# A minibinder for a restriction system protein with an Mrr-like N-terminal domain

The target was a restriction system Mrr-like N-terminal domain-containing protein from Bacteria candidate phyla.

Target sequence: MQKNSTKIANFSVNDLILFCIHSIVLNSEQCSFERLVKECFTLFPDTLKFSRYPIWPDSRKLDRPLRALRSEKLIIGDSKNYFILTKTGEEKALEVAKSLRQGKLL

Starting binder: MRELRAAVQRFLEAFPDIDEEDLLAVFGPAEGESPEEYAARLRRQFSGSGAAPPLAELLARYYLASGATREEQEELLRTLFREAQEERRRRQ

Here is the predicted structure of the unmutated complex.
């Protein structure tokens, strides 16, 4: 209870999604929208759960964060193809990963 | 060079809505990044199937072999982008 919940409160949803994209890419997978939903719900279930049905992801919670990440030039792509990190996006994802490890979440 | 042009064309077919700055944001060398670091980053990031890995590999090989500066590699990417877009306009 104390692990992910406490540390997640210190990160924006955008940061956590960027981390998830990076995690998928590090596993040599394509980051499709469906794969991203699975990763985000697996790693950060409180961020994406339906308020009424908390064991299911609410993929609508990704729409605004993904638009923001594209606008900031941290990713390219969309739900019709797949997501690719820019070099700035990778740098920021590594910063988030470092901070999560220092917080003993990973 | 023919292979690079073809790889950029295939990448842009897969991601038709990106602009020149998007291509540079993904495939350009970072400031202070050595050719070896650049190649390692692109190979790490693009190690699967699809249009990105072939382009990434060719760009990595070119940068390692050519002695190009970061600015010269960026200009190569801009030239390749513009050529691919001009070819598309000529077809239609």
């Amino acid at each position: 209870m104390q692990k992910n919940s406490t540390k997640i409160a210190n990160f924006s949803v955008n940061d956590l999604i960027l981390f998830c994209i990076h995690s998928i890419v590090l596993n040599s997978e394509q980051c499709s929208f469906e794969r991203l939903v699975k990763e985000c719900f697996t790693l950060f279930p409180d961020t994406l759960k339906f308020s009424r049905y908390p064991i299911w992801p609410d993929s609508r919670k990704l729409d605004r964060p993904l638009r923001a990440l594209r606008s900031e030039k941290l990713i390219i792509g969309d739900s019709k193809n797949y997501f690719i990190l820019t070099k700035t996006g990778e740098e920021k994802a590594l910063e988030v990963a470092k901070s999560l490890r220092q917080g003993k979440l990973l | 060079m023919r292979e690079l042009r073809a790889a950029v064309q295939r990448f842009l077919e897969a991601f038709p809505d990106i602009d020149e700055e998007d291509l540079l944001a993904v495939f350009g060398p970072a400031e202070g990044e050595s050719p070896e670091e650049y190649a390692a980053r692109l190979r790490r990031q693009f190690s699967g199937s699809g249009a990105a890995p072939p382009l990434a590999e060719l760009l990595a090989r070119y940068y390692l072999a050519s002695g190009a500066t970061r600015e010269e590699q960026e200009e190569l990417l801009r030239t390749l982008f513009r050529e691919a877009q001009e070819e598309r306009r000529r077809r239609q």

All structures and effects described here came from computation, and none was measured by experiment.

## The contacts with target K87 and S28

Step 1 combined A25R and S49R. Binder A25, in helix 2, lay against target T86 and shared a backbone hydrogen bond with K87, while loop residue S49 made a backbone hydrogen bond to target Q30. On this prediction, the pair would make binding much weaker. No reliable complex emerged. An arginine beside target K87 might be repelled, but either mutation could have been responsible.

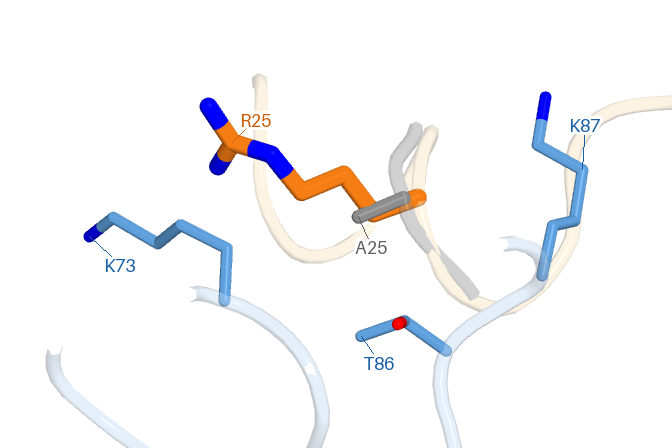
A25R near target K73, T86 and K87, with the old side chain gray, the new one orange and target residues blue. Each close-up shows one of several predicted models, with close polar atoms joined by dashes; the text goes by what most predictions agree on, which may be fewer bonds.

Step 2 made G28D and S47H in the binder's loops, where G28 grazed target K87 and S47 hydrogen-bonded to target S28. With both applied, predicted binding went down. D28 formed a salt bridge with K87 and binder Q45 reached target L85, but H47 merely rested against S28. Losing the hydrogen bond, or the glycine's flexibility, may have outweighed the gains.

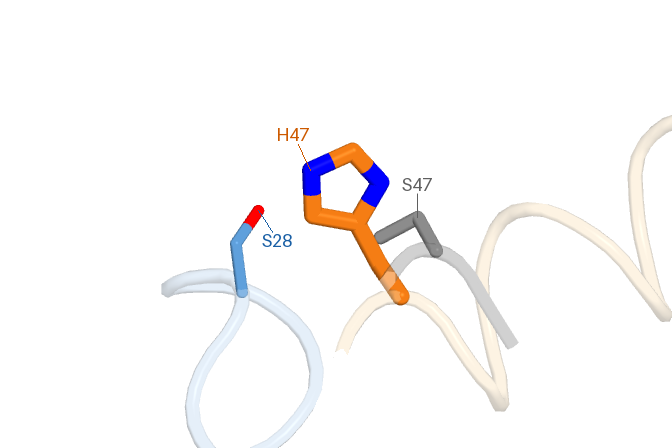
S47H beside target S28.

## Binder F15 and R41 and their target partners

Step 3 paired F15N with A25R. The binder's F15 ring sat against target G77, N81, Y82 and I84, and A25 against T86 and K87. The mutations greatly weakened modelled binding, leaving no trustworthy pose. Asparagine would replace little of the ring's nonpolar surface, though A25R may have contributed too.

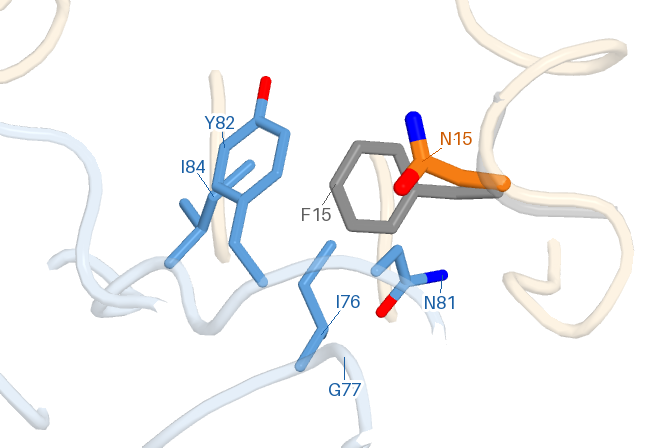
F15N laid onto the parent's pose, with target I76, G77, N81, Y82 and I84.

Step 4 tested R41M alone, at a helix 3 position that leaned on target K87. The prediction was for far weaker binding, and the binder could not be placed with confidence. Methionine keeps a long nonpolar stem, so the guanidinium group probably mattered, perhaps within the binder itself. The K87 contact alone did not explain the loss.

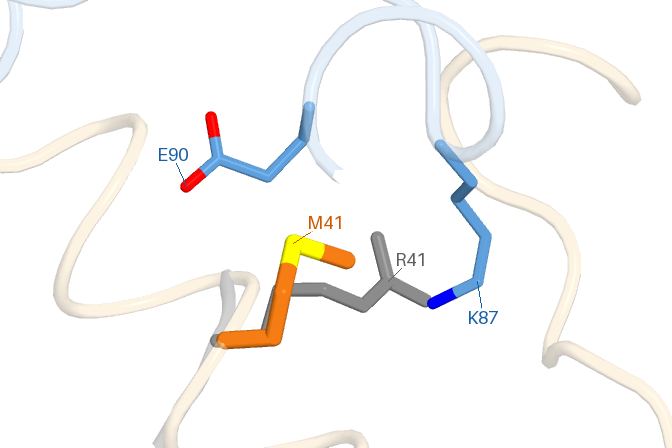
R41M with target K87 and E90.

Step 5 made F15L, at the patch around target Y82 and I84, and D22S. Binder D22 had formed a salt bridge with target K73 and touched I76. Expected binding fell steeply, with no dependable structure. Leucine lacks the ring's flat face and serine lacks the charge, and either loss might have sufficed.

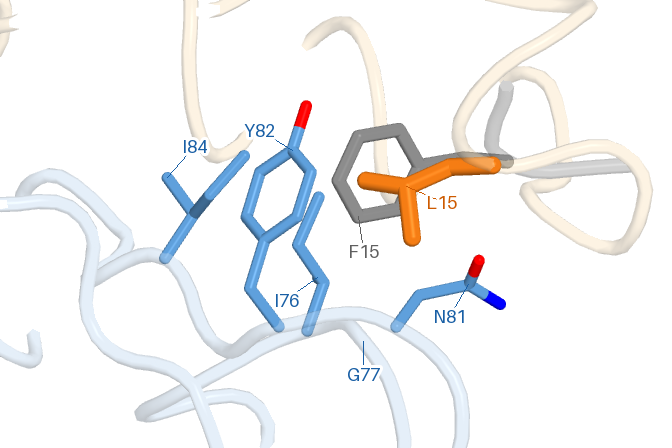
F15L among target I76, G77, N81, Y82 and I84.

Step 6 brought together F15D and R41K, replacing the ring on target Y82 and I84 and the arginine on K87. These severely weakened predicted binding and left the pose uncertain. Burying a carboxylate against a largely nonpolar patch was likely costly, so the step could not show whether lysine would serve at 41.

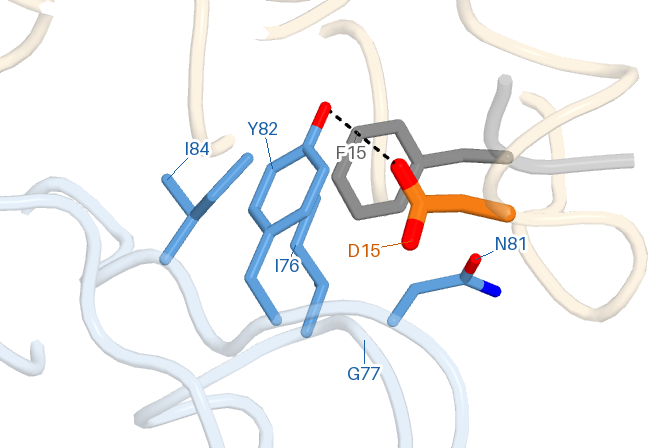
F15D with target I76, G77, N81, Y82 and I84.

Step 7 combined A25S and R41E, both at binder positions that contacted target K87. By the calculation, binding would be much weaker, and no credible complex formed. A glutamate might seem a natural partner for K87, but step 4 had suggested that the arginine was hard to replace. The serine's share remained unknown.

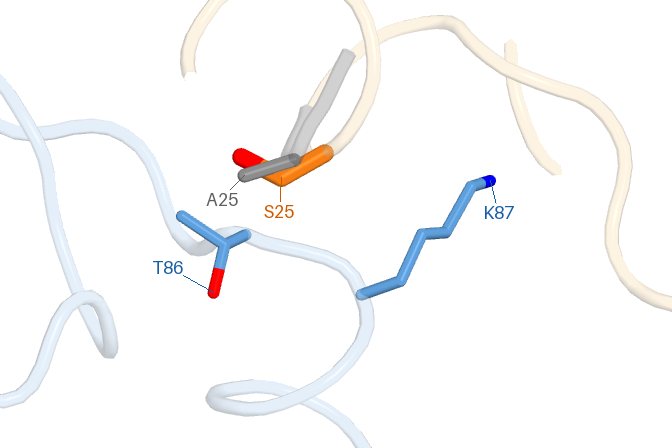
A25S beside target T86 and K87.

## Around target E90

Step 8 was R44E, reversing the charge of a helix 3 residue that formed a salt bridge with target E90. Predicted binding stayed about flat. The bridge disappeared, E44 only brushed target L26, and binder F15 picked up target I76. The ion pair seemed dispensable, perhaps because water competes well for surface charges. The parent was retained.

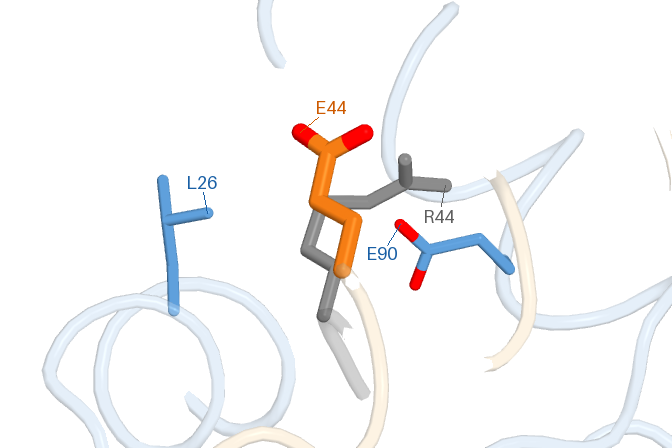
R44E with target L26 and E90.

Step 9 changed the next residue with Q45L. The glutamine had only skimmed target V25, L85 and E90. The mutation strengthened computed binding and became part of the parent. L45 packed against E90, presumably along the nonpolar part of its side chain. Leucine probably suited this spot because it could be covered without leaving an amide short of hydrogen bonds.

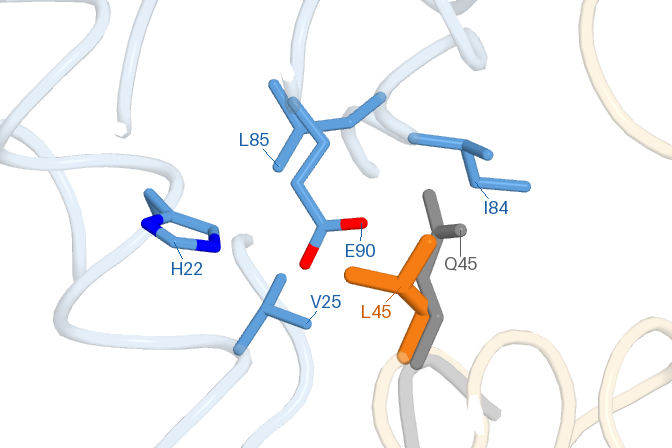
Q45L among target H22, V25, I84, L85 and E90.

Step 10 made L24Q and A30M. In this parent, binder L24 lightly touched target K87, and loop residue A30 lay against the same lysine. On this prediction, binding would be far weaker, with no settled pose. Such modest contacts hardly explained it, although a polar residue at 24 or a bulkier one at 30 could have disturbed the binder's local shape.

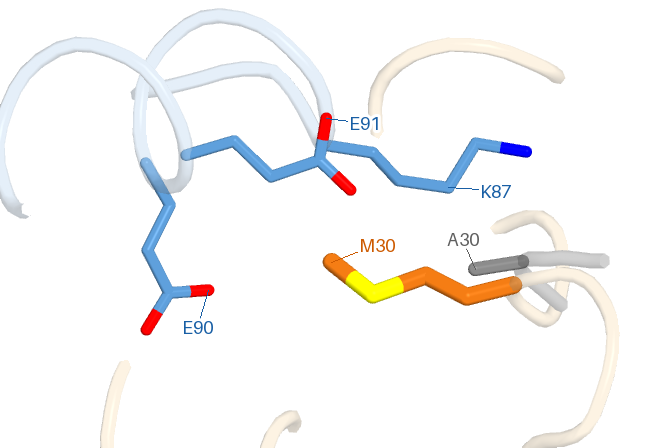
A30M near target K87, E90 and E91.

## The surface of target I76, Y82 and I84

Step 11 tried F15H alone, at the ring that covered target G77, N81, Y82 and I84. With histidine there, modelled binding went down. H15 kept Y82 and I84 but lost G77 and N81. The smaller, more polar ring apparently covered too little of the patch.

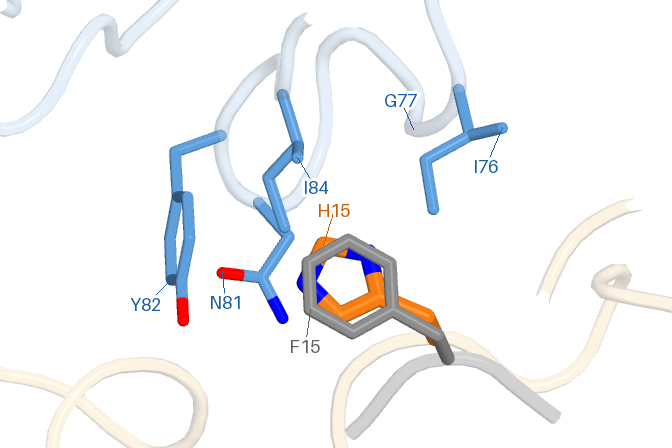
F15H with target I76, G77, N81, Y82 and I84.

Step 12 combined Q9L and F46L. Binder Q9, in helix 1, had no lasting contact with the target, and F46, in helix 3, rested on target I84. The pair strengthened predicted binding, and both were carried forward. L9 stayed clear of the target and L46 still met I84, so the contacts gave no explanation. A closer fit at 46 or a steadier helix 1 was possible.

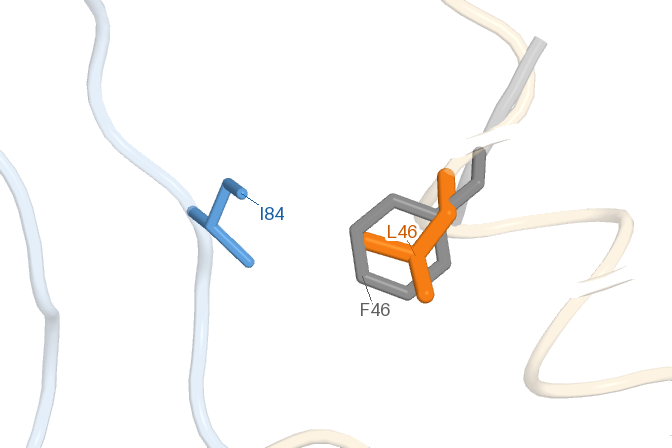
F46L against target I84.

Step 13 made F11W and the reversion L46F. Binder F11 lay on target I76 and I84, and L46 on I84. Binding was predicted to be much weaker. Both larger rings kept those partners, while binder L45 shifted from target V25 to L85. Crowding around I84 was a plausible cause, but the two effects could not be separated.

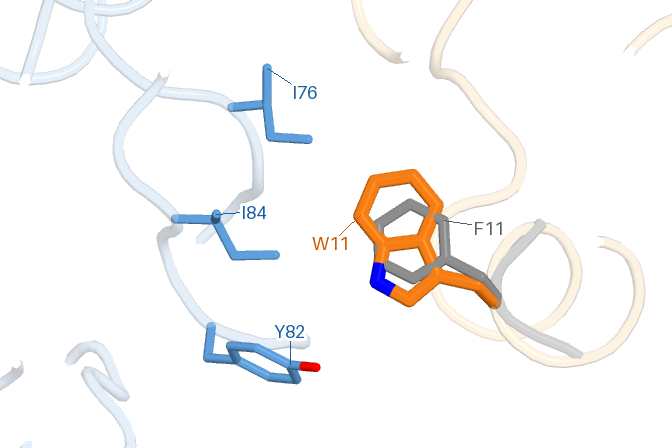
F11W with target I76, Y82 and I84.

Step 14 introduced F11Y and F15Y, adding a hydroxyl to each of the rings that together covered target I76, Y82 and I84. Computed binding dropped sharply, and no reliable pose remained. One or both hydroxyls may have lacked room or a hydrogen-bonding partner.

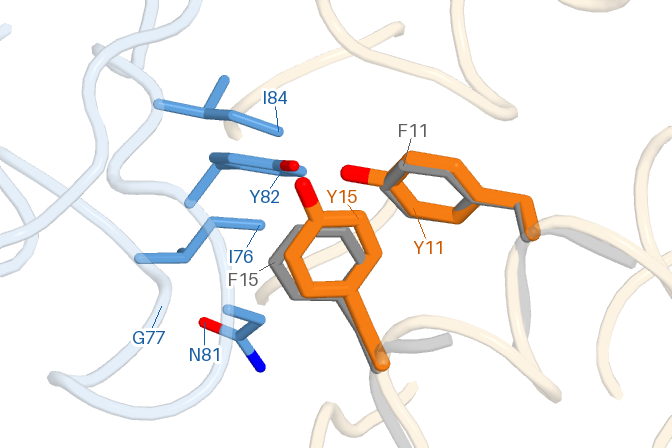
F15Y and F11Y with target I76, G77, N81, Y82 and I84.

## From target N81 to K87

Step 15 applied F15N and A25R to the current parent, where F15 still lay on the Y82 patch and A25 by target T86 and K87. As in step 3, they greatly weakened predicted binding and gave no convincing complex. The intervening mutations evidently could not compensate.

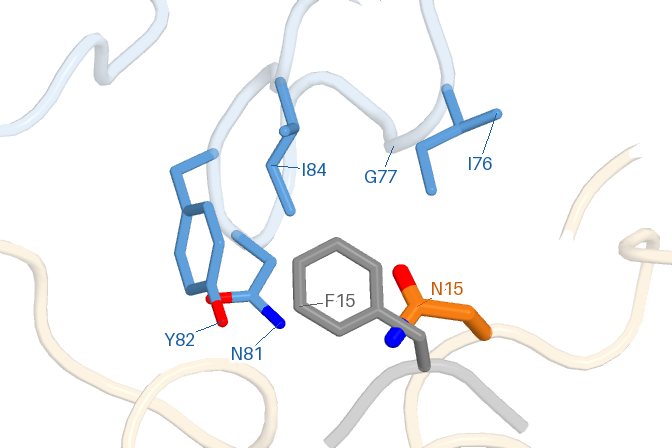
F15N with target I76, G77, N81, Y82 and I84.

Step 16 tested A25Q alone, at the alanine that touched target T86 and bonded to the K87 backbone. On this prediction, binding would be little different. Q25 preserved those contacts, leaned on K87 and hydrogen-bonded to target T88, including its backbone, while binder D22 packed against target K73. The new bonds may only have repaid the cost of shedding water and ordering a longer side chain. The position clearly had room, but the parent kept alanine.

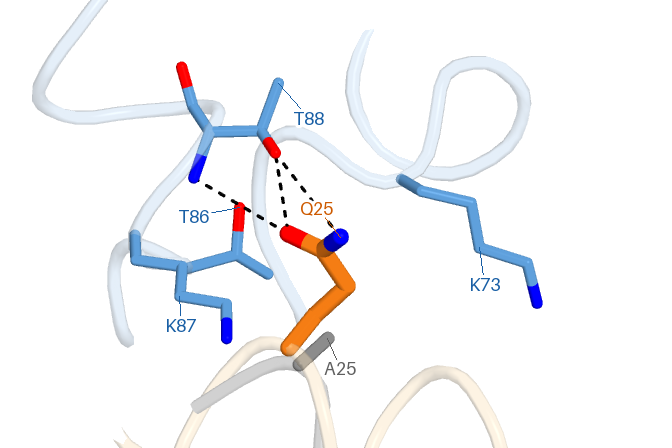
Target K73, T86, K87 and T88 around A25Q.

Step 17 made A14V and A51V. Binder A14, in helix 1, had a backbone hydrogen bond to target N81, and loop residue A51 just reached target Y82. With both valines, expected binding went up, and this design became the parent. V14 kept its bond and packed on Y82, and V51 gained a backbone hydrogen bond to Y82. Binder G48 also paired with the target Q30 backbone, although L45 lost target V25. Enclosing the tyrosine more fully probably helped, but neither valine could be credited alone.

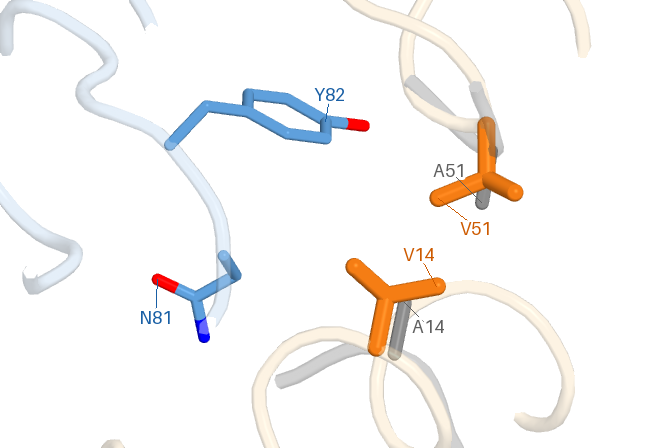
A14V and A51V with target N81 and Y82.

Step 18 combined F11I, at the contact with target I76 and I84, and A25F, beside target T86 and K87. They weakened modelled binding severely, leaving the placement in doubt. Isoleucine may have underfilled the ring's site, or a rigid ring at 25 may have clashed where flexible glutamine had fitted.

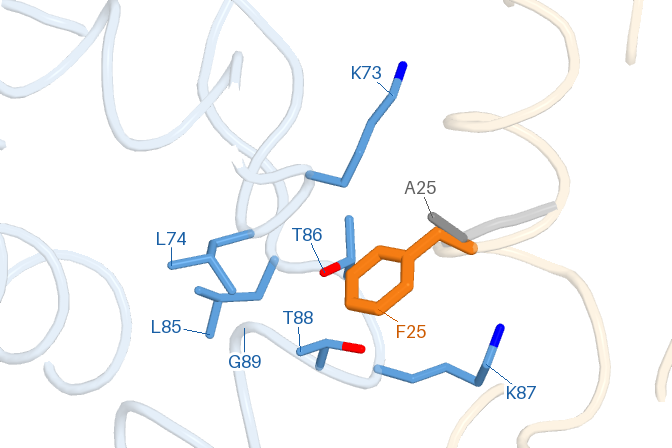
A25F laid onto the parent's pose, near target K73, L85, T86, K87 and T88.

Step 19 made P29D and L80R. Binder P29, in a loop, glanced off target K87, and L80, in helix 5, had no consistent target contact. The prediction was for weaker binding. D29 formed no salt bridge with K87 and R80 stayed away from the target, so any cause was probably internal, such as a looser loop or poorer helix packing.

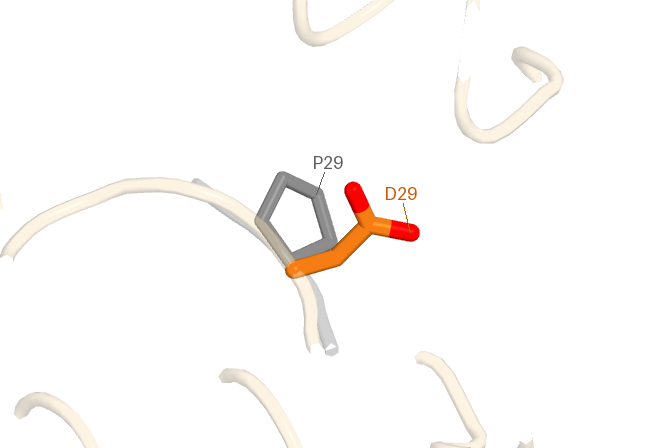
P29D, with no target residue close enough to draw.

## What the target wants from a binder

The best design came from step 17 and carried Q9L, A14V, Q45L, F46L and A51V. It was predicted to bind far better than the start, with a confidently modelled interface.

Final binder: MRELRAAVLRFLEVFPDIDEEDLLAVFGPAEGESPEEYAARLRRLLSGSGVAPPLAELLARYYLASGATREEQEELLRTLFREAQEERRRRQ

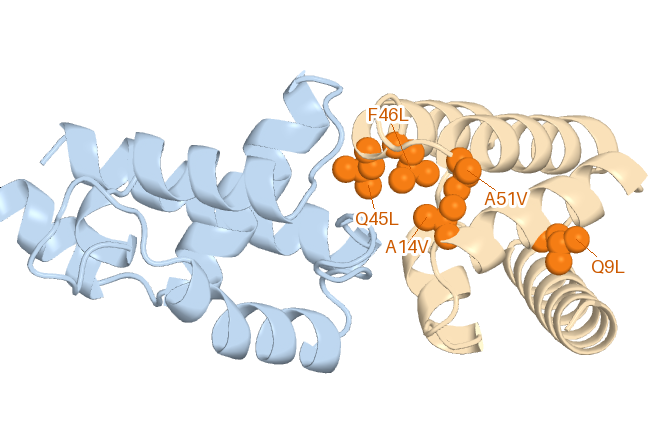
The final complex, with the target pale blue, the binder pale orange and side chains that differ from the start as orange spheres.

The predictions favored nonpolar cover over target I76, Y82 and I84, supplied by binder F11, F15, I18, V26 and L46. Phenylalanine was preferred at 15, where even histidine fell short, and probably at 11, although that position was only changed in pairs. Modest aliphatic side chains suited the surrounding sites: leucine at 45 against target E90 and, as a pair, valines at 14 and 51 by target Y82.

The favored design also kept salt bridges from binder D19 and D22 to target K73, a hydrogen bond from binder S47 to target S28, and backbone bonds to target Q30, N81, Y82 and K87. Binder position 25 accepted alanine or glutamine, and position 41 appeared to need arginine.

The predictions argued against replacing either phenylalanine or R41, and against counting on polar contacts alone. New hydrogen bonds to target T88 brought no clear gain, and removing the salt bridge to target E90 cost little.